Researcher: The target is acyl carrier protein from Streptomyces: MDATNRDVVSKAIGQYISENFLDGSDVSELAPDTPLVEWGVLSSMNTSLLLAYIQSDLGVAVPPTHLTARNFADLDAITDLVHTLATEAA

The starting antibody Fv, numbered sequentially along each chain, is: VH: QVQLQQSGDDLVKPGASVKLSCKASGYTFTSRAMDWIKQRPGQGLEWIGRINPKNGETYYNEIFKGKATLTVDISSSTAYIQLSSLSSEDSAVYFCARILGKGGILDYWGQGTSVTVSS VL: DIQMTQSPASLSASVGETVTITCRTSGDEENDVAWYQQKQGKSPQLLVYNALLLEDGVPSRFSGSGSVTQYTLKISSLQPEDFGNYYCQHTNRYSSTFGGGTKVEIK

A model of the two together, with the target as the first chain:
């Protein structure tokens, strides 16, 4: 999976979140700016699962210094983070 | 800007009751649950209970059942805690705090209200 | 009932040192973990939520880690303003439990 292509990253992460994390949340359909924590999409467990997915499927390890509320606020923020890290590693 | 403004400190007699308030602003009051937390002088944090302002649903730490009663007034965006049968062990700072999301993580805290029970 | 055991109860460290605070839970329930800082005479402030995520405005020298039954708050390169009390919280929709707290003294 080409993590240096932002559209590929956005689609992959958005699909993963939509398929696995929307049950039990206030969200029925994910938008790029949907607040993930405030609307119950990300929890302690789901955040860890998302990081594992990003590493296994996109090949990007997120450093602890980047685990911030701002970087994980919504799909756009996560996409920007992952895309930036992927392009810096290339 | 989210704010939780708590009522002023109280000096009360043993055996009395006190009702503390927490006025919320800067967000839709019914969109988030609220917790109350006790802290005795020099001690840690003790969770008292939670109230969901949308439906009035409450959850209590077992040790505060019969001691604390949580209520809300939606029209004034205010949460309340009533403490009954006060004793010296009830002398503490009481905080209200807003819940982030659907769990119980507390993103905004009031300034605290000190209750002193004097003999 | 979920028990939270926080350690150490207190520590002293020099400016520039790295310290670690640990919380252990007795269960494996699906719950959220948070960390709070409380300076003397002030309200607690959220540092870390979802076990891992730094709240806005929290310096990057703070980090949360752990899962399931063991959680850690790490403070790298301690600063004088980091003096205070730290609390872990284990919580869900219905209940909450705080750890016993850790007093961090700088000297």
């Amino acid at each position: 999976m080409d993590a240096t292509n932002r559209d590929v990253v956005s689609k992959a992460i958005g699909q993963y979140i939509s398929e696995n994390f929307l049950d039990g949340s206030d969200v029925s359909e994910l938008a790029p700016d949907t607040p993930l924590v405030e609307w119950g999409v990300l929890s302690s467990m789901n955040t860890s699962l998302l990081l594992a997915y990003i590493q296994s499927d996109l090949g990007v390890a997120v450093p602890p210094t980047h685990l911030t509320a701002r970087n994980f606020a919504d799909l756009d923020a996560i996409t920007d983070l992952v895309h930036t890290l992927a392009t810096e590693a290339a | 800007q989210v704010q939780l403004q708590q009522s002023g400190d109280d000096l009360v007699k043993p055996g009395a009751s006190v009702k503390l308030s927490c006025k919320a602003s800067g967000y839709t009051f019914t969109s988030r649950a609220m917790d109350w937390i006790k802290q005795r002088p020099g001690q840690g944090l003790e969770w008292i209970g939670r109230i969901n302002p949308k439906n009035g649903e409450t959850y209590y730490n077992e040790i505060f059942k019969g001691k604390a009663t949580l209520t809300v007034d939606i029209s004034s965006s205010t949460a309340y805690i009533q403490l009954s049968s006060l004793s010296s062990e009830d002398s503490a700072v009481y905080f209200c705090a807003r819940i982030l999301g659907k769990g119980g993580i507390l993103d905004y805290w009031g300034q605290g209200t000190s209750v002193t029970v004097s003999s | 009932d979920i028990q939270m055991t926080q350690s150490p109860a207190s520590l002293s460290a020099s400016v520039g040192e790295t310290v670690t605070i640990t919380c252990r839970t007795s269960g494996d329930e699906e719950n959220d973990v948070a960390w709070y800082q409380q300076k003397q005479g002030k309200s607690p402030q959220l540092l870390v939520y979802n076990a891992l995520l730094l709240e806005d405005g929290v310096p990057s020298r703070f980090s949360g880690s752990g899962s399931v039954t063991q959680y850690t708050l790490k403070i790298s390169s301690l600063q004088p303003e980091d003096f205070g009390n730290y609390y872990c919280q284990h919580t869900n929709r219905y209940s909450s439990t705080f750890g016993g707290g850790t007093k961090v003294e700088i000297k």

Modeller: All structures and binding outcomes here are a model's predictions, not measurements.

Researcher: What do VL E30->D in CDR-L1 and N50->Y in CDR-L2 do?

Modeller: Binding is about as likely as before, by the model. Y50 keeps asparagine's hydrogen bond to the target's L42 backbone and adds one to V37's, but loses the one to T47, possibly an even trade. VL position 30 hardly participates either way. The starting design remains the template.

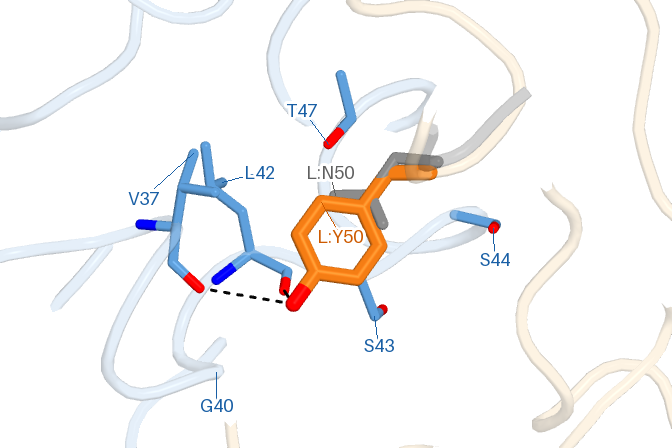
VL N50->Y, old side chain gray and new orange, with target V37, L42, S43, S44 and T47 in blue. Dashes in these pictures mark polar contacts in a single prediction; the discussion ignores those that don't recur across predictions.

Researcher: And VL N50->D with D56->S, both in CDR-L2?

Modeller: The model makes this variant far less likely to bind and cannot place it reliably. N50 bonds to the target's L42 backbone, and aspartate could not donate that hydrogen bond. That may matter, though D56, near target A69 and R70, changes too.

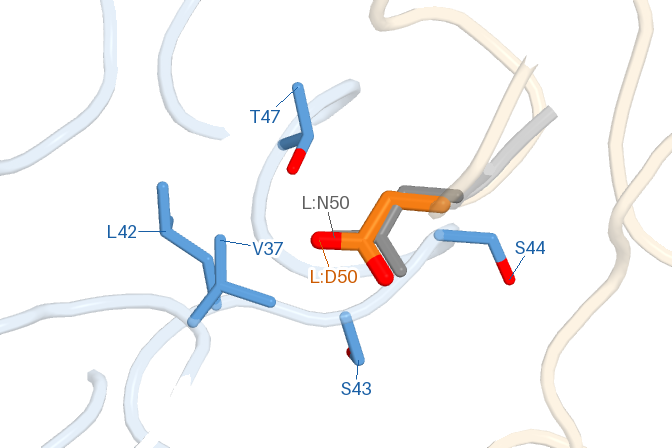
VL N50->D beside target V37, L42, S43, S44 and T47.

Researcher: What about VH L100->V in CDR-H3 with VL L53->R in CDR-L2?

Modeller: Predicted binding is much less likely, with no dependable structure. In the template, VH L100 rests on target V37, and VL L53 on T47, L67 and F72. That largely hydrophobic patch probably suits a charged arginine poorly.

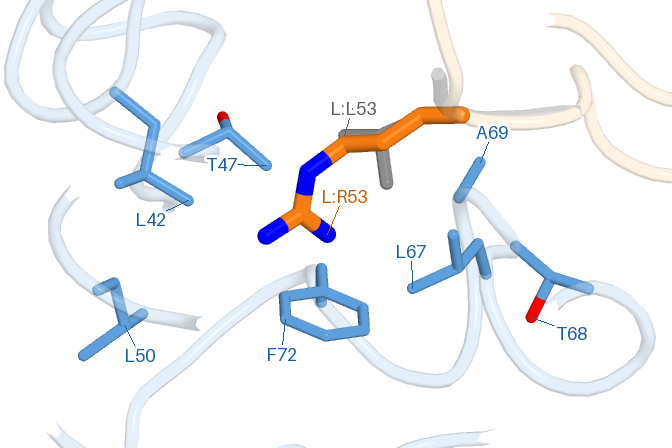
VL L53->R overlaid on the template's pose, near target T47, L67 and F72.

Researcher: VH R32->Y in CDR-H1 and L100->G, plus VL R93->Y in CDR-L3?

Modeller: Far less likely to bind, by the model, and its placement is uncertain. The VH substitutions remove a salt bridge to target E38 and the side chain covering V37, and either loss could hurt. VL R93 has no steady contact to lose.

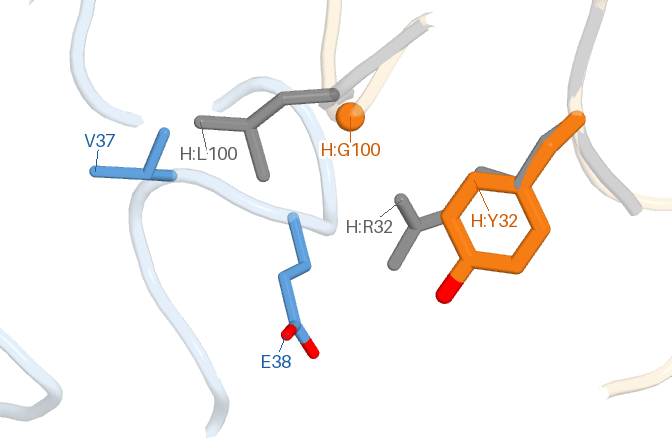
VH L100->G and R32->Y overlaid on the template's pose, with target V37 and E38.

Researcher: How do VH G101->K in CDR-H3 and VL L52->E in CDR-L2 fare?

Modeller: The predicted chance of binding falls steeply, leaving no trustworthy pose. G101 lies by target V37 and E38, where lysine may not fit. Glutamate also brings charge to a position bordering the target's nonpolar L51 and L67.

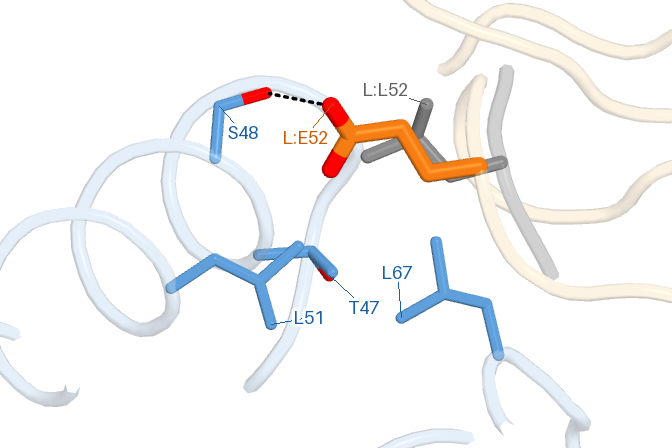
VL L52->E with target T47, S48, L51 and L67.

Researcher: VL N31->Q in CDR-L1 with N50->H?

Modeller: The model finds binding far less likely and settles on no arrangement. N31 only grazes target S44, so I suspect disruption of N50's bonds to target L42 and T47. Size alone is a poor explanation, since tyrosine is tolerated there.

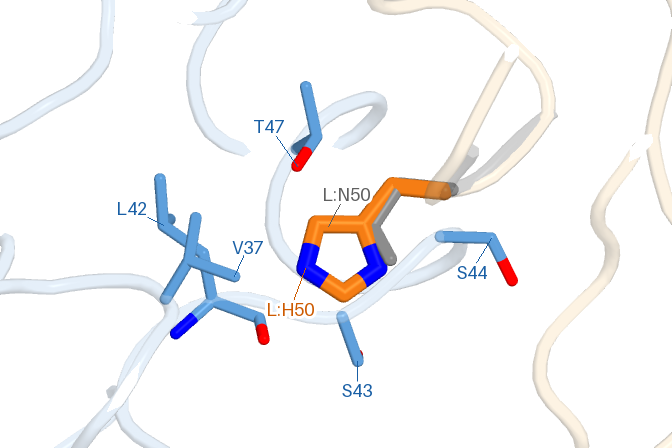
VL N50->H among target V37, L42, S43, S44 and T47.

Researcher: What of VH L100->V with VL N31->G?

Modeller: This variant is more likely to bind, by the model, and becomes the template. Valine touches target V37 less than leucine does, but VL N50 gains a bond to the target's S44 backbone, and VL L53 reaches target T68. Glycine, still just brushing S44, may let the loops settle differently, though neither substitution is tested alone.

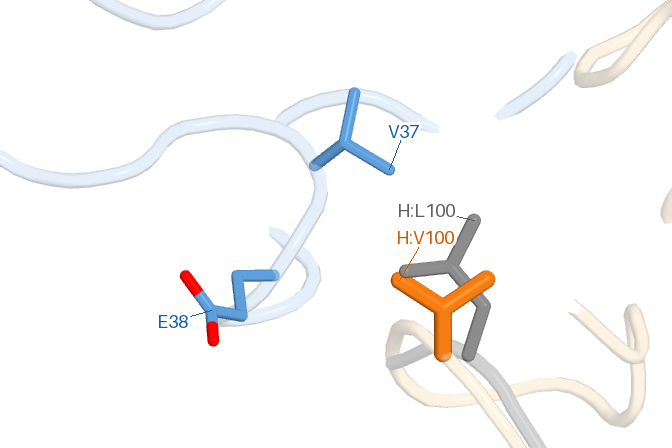
VH L100->V beside target V37 and E38.

Researcher: VH G101->W with VL L54->Y in CDR-L2?

Modeller: Binding becomes much less likely in the prediction, and the pose is unresolved. Tryptophan may crowd target V37, E38 and G40. L54 bonds backbone to backbone with target L67 and A69, a pairing that a bulkier side chain could disturb indirectly.

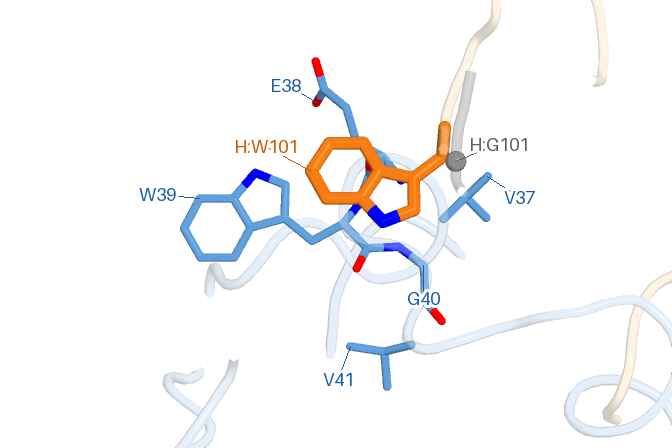
VH G101->W overlaid on the template's pose, with target V37, E38, W39, G40 and V41.

Researcher: Suppose we take VL L53->F and L54->F.

Modeller: The model rates that far less likely to bind, without a reliable complex. These leucines lie along the target's L67 to A69 stretch. Phenylalanine keeps them hydrophobic, so the trouble is probably size or shape.

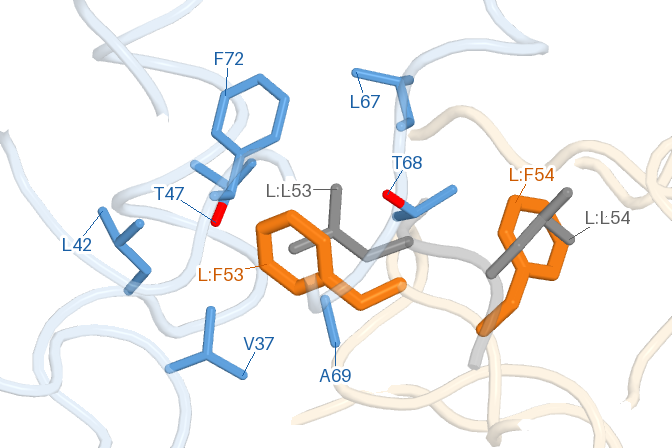
VL L53->F and L54->F with target T47, L67, T68, A69 and F72.

Researcher: VL D32->S in CDR-L1 with L52->F?

Modeller: Less likely to bind, by the model. F52 presses against target T47, S48, L51 and L67, which leucine only skims. However, serine gives up D32's hydrogen bonds to target S44, and VL N50 loses its own. The added packing apparently does not compensate.

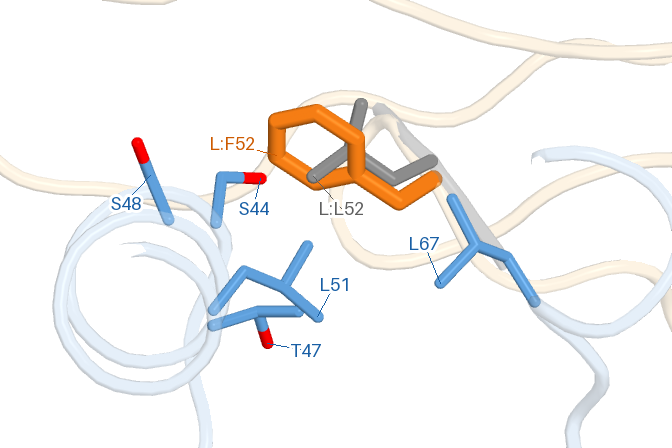
VL L52->F with target S44, T47, S48, L51 and L67.

Researcher: What happens with VL Y49->K in the framework and E55->L in CDR-L2?

Modeller: Modelled binding is far less likely, with no clear docking. Y49 lies against target V37 and A69, nonpolar partners that presumably prefer its ring to lysine. E55 only brushes A69, but its part cannot be separated.

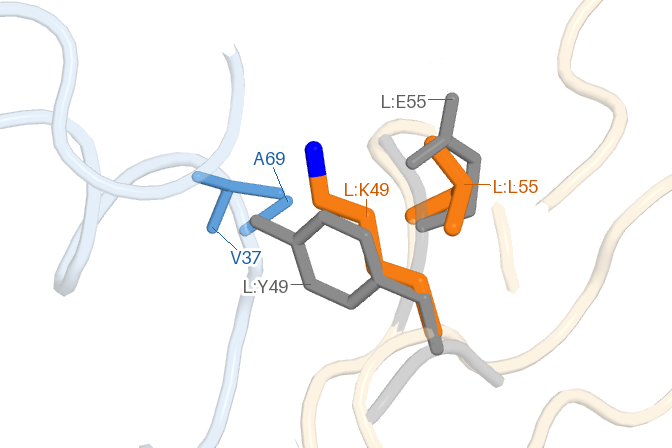
VL Y49->K and E55->L near target V37 and A69.

Researcher: VH N52->D in CDR-H2 and V100->L, with VL T91->G in CDR-L3?

Modeller: Together they make predicted binding more likely, and all enter the template. The restored leucine, longer than valine, packs against target V37 and E38. VL N50 gains bonds to target T47 and the S43 backbone. The other two positions have no steady contact before or after, so any contribution is probably indirect.

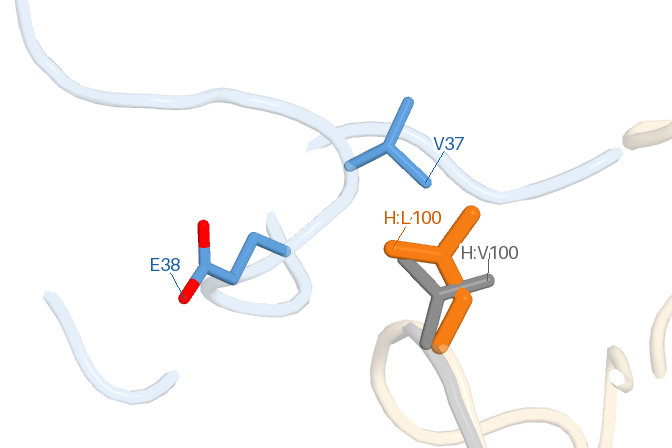
VH V100->L beside target V37 and E38.

Researcher: And VH L100->I with VL D32->A?

Modeller: That is far less likely to bind, by the model. Isoleucine loses leucine's packing against target V37 and E38, while alanine drops aspartate's bonds to target S44. VL N50 also releases target S43. A new backbone bond from VL G31 to S44 seems insufficient.

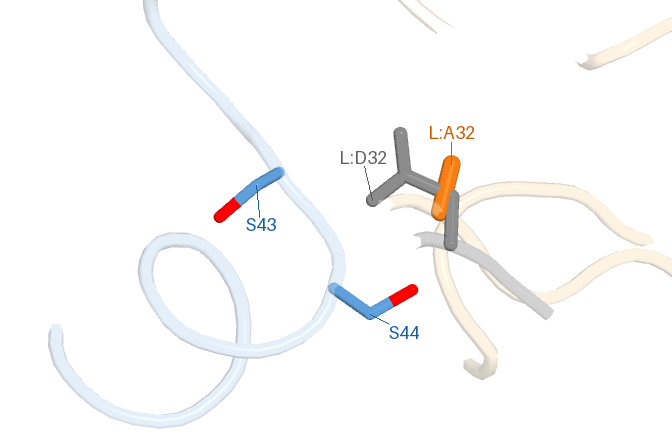
VL D32->A with target S43 and S44.

Researcher: VL D32->S with L53->I?

Modeller: The model judges this more likely to bind, making it the template. I53 keeps target T47, L67 and F72 and adds T68 and A69. D32's bonds to target S44 go, as do VL N50's to S43 and T47, but VL G31 gains a backbone bond to S44. Since D32->S also appears in a losing variant, isoleucine's fit is a plausible, unproven cause.

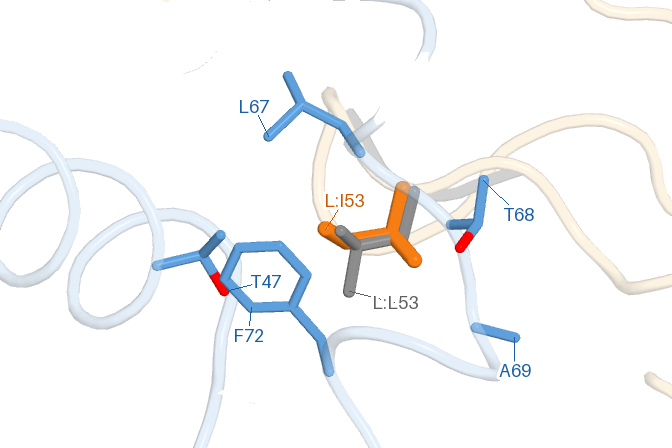
VL L53->I with target T47, L67, T68, A69 and F72.

Researcher: How about VH G101->A with VL S32->D?

Modeller: The computed likelihood of binding drops sharply. Aspartate regains its bonds to target S44, but VL G31 loses its own, and VH R32 and K102 lose packing against target E38 and G40, respectively. Alanine's contacts resemble glycine's, though its methyl might shift CDR-H3.

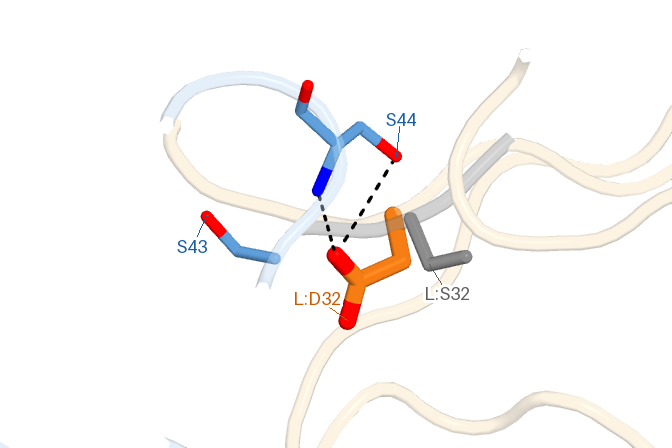
VL S32->D with target S43 and S44.

Researcher: VH L100->Y with VL E30->I and I53->S?

Modeller: Much less likely to bind, says the model, which offers no firm pose. Serine is probably too small and polar to cover target L67 and F72, and tyrosine may fit poorly against V37 and E38. VL E30 has no lasting contact in the template.

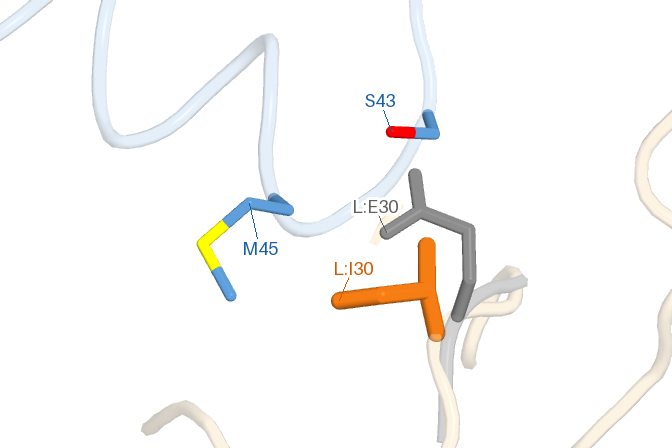
VL E30->I overlaid on the template's pose, near target S43 and M45.

Researcher: VH L100->V with VL A51->L in CDR-L2?

Modeller: By the model, binding is far less likely. Valine keeps target E38 but loses V37, while VL L51 gains a backbone bond to target S44. These contacts do not explain so large a drop, especially as valine appears in an earlier improvement.

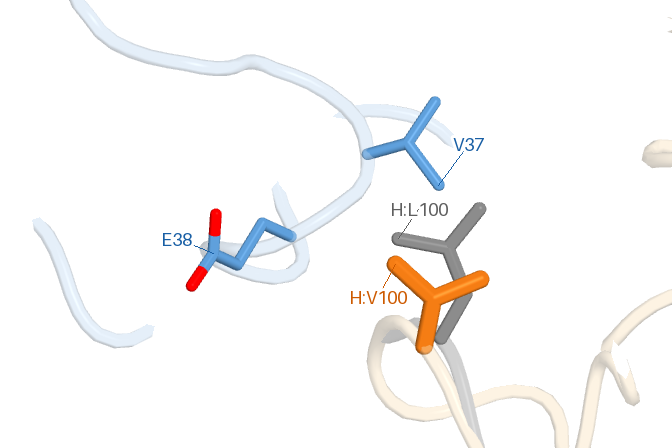
VH L100->V with target V37 and E38.

Researcher: VH G101->M with VL N50->R and A51->Y?

Modeller: This variant is predicted far less likely to bind, and its position is uncertain. Every side chain grows, so crowding is plausible near target V37 and E38, or at L42 and S44, where VL N50 bonds to the backbone.

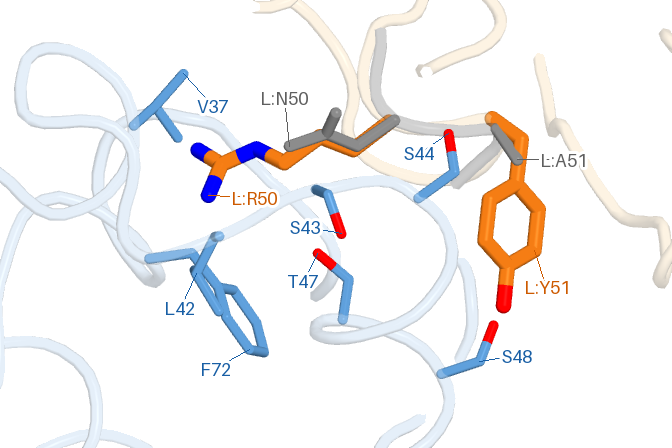
VL N50->R and A51->Y overlaid on the template's pose, near target L42, S43, S44 and T47.

Researcher: Which design comes out best?

Modeller: The template carrying VH N52->D and VL N31->G, D32->S, L53->I and T91->G, which the model finds far more likely to bind than the start: VH: QVQLQQSGDDLVKPGASVKLSCKASGYTFTSRAMDWIKQRPGQGLEWIGRIDPKNGETYYNEIFKGKATLTVDISSSTAYIQLSSLSSEDSAVYFCARILGKGGILDYWGQGTSVTVSS VL: DIQMTQSPASLSASVGETVTITCRTSGDEEGSVAWYQQKQGKSPQLLVYNALILEDGVPSRFSGSGSVTQYTLKISSLQPEDFGNYYCQHGNRYSSTFGGGTKVEIK

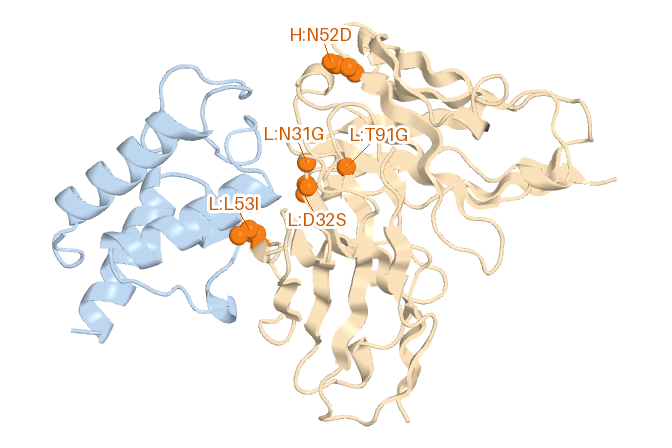
The whole final complex, target pale blue and binder pale orange, with side chains that differ from the start as orange spheres.

Researcher: So what does this target want from a binder?

Modeller: The predictions favor a branched aliphatic residue at VL 53 against target L67 and F72, with VL L54's backbone bonded to L67 and A69, and VL Y49's ring over V37 and A69. The target's L42 to S44 stretch takes hydrogen bonds from VL N50 and the backbones of VL G31 and V33. Tyrosine is tolerated at VL 50, and aspartate is dispensable at VL 32.

On VH, the favored design has leucine at 100 against target V37 and E38, glycine at 101, and positive R32 and K102 pairing with target E38 and D26, respectively.

The predictions discourage enlarging VH G101, putting arginine, serine or phenylalanine at VL 53, and placing aspartate, histidine or arginine at VL 50. Each of these preferences is an inference, because every variant combines substitutions.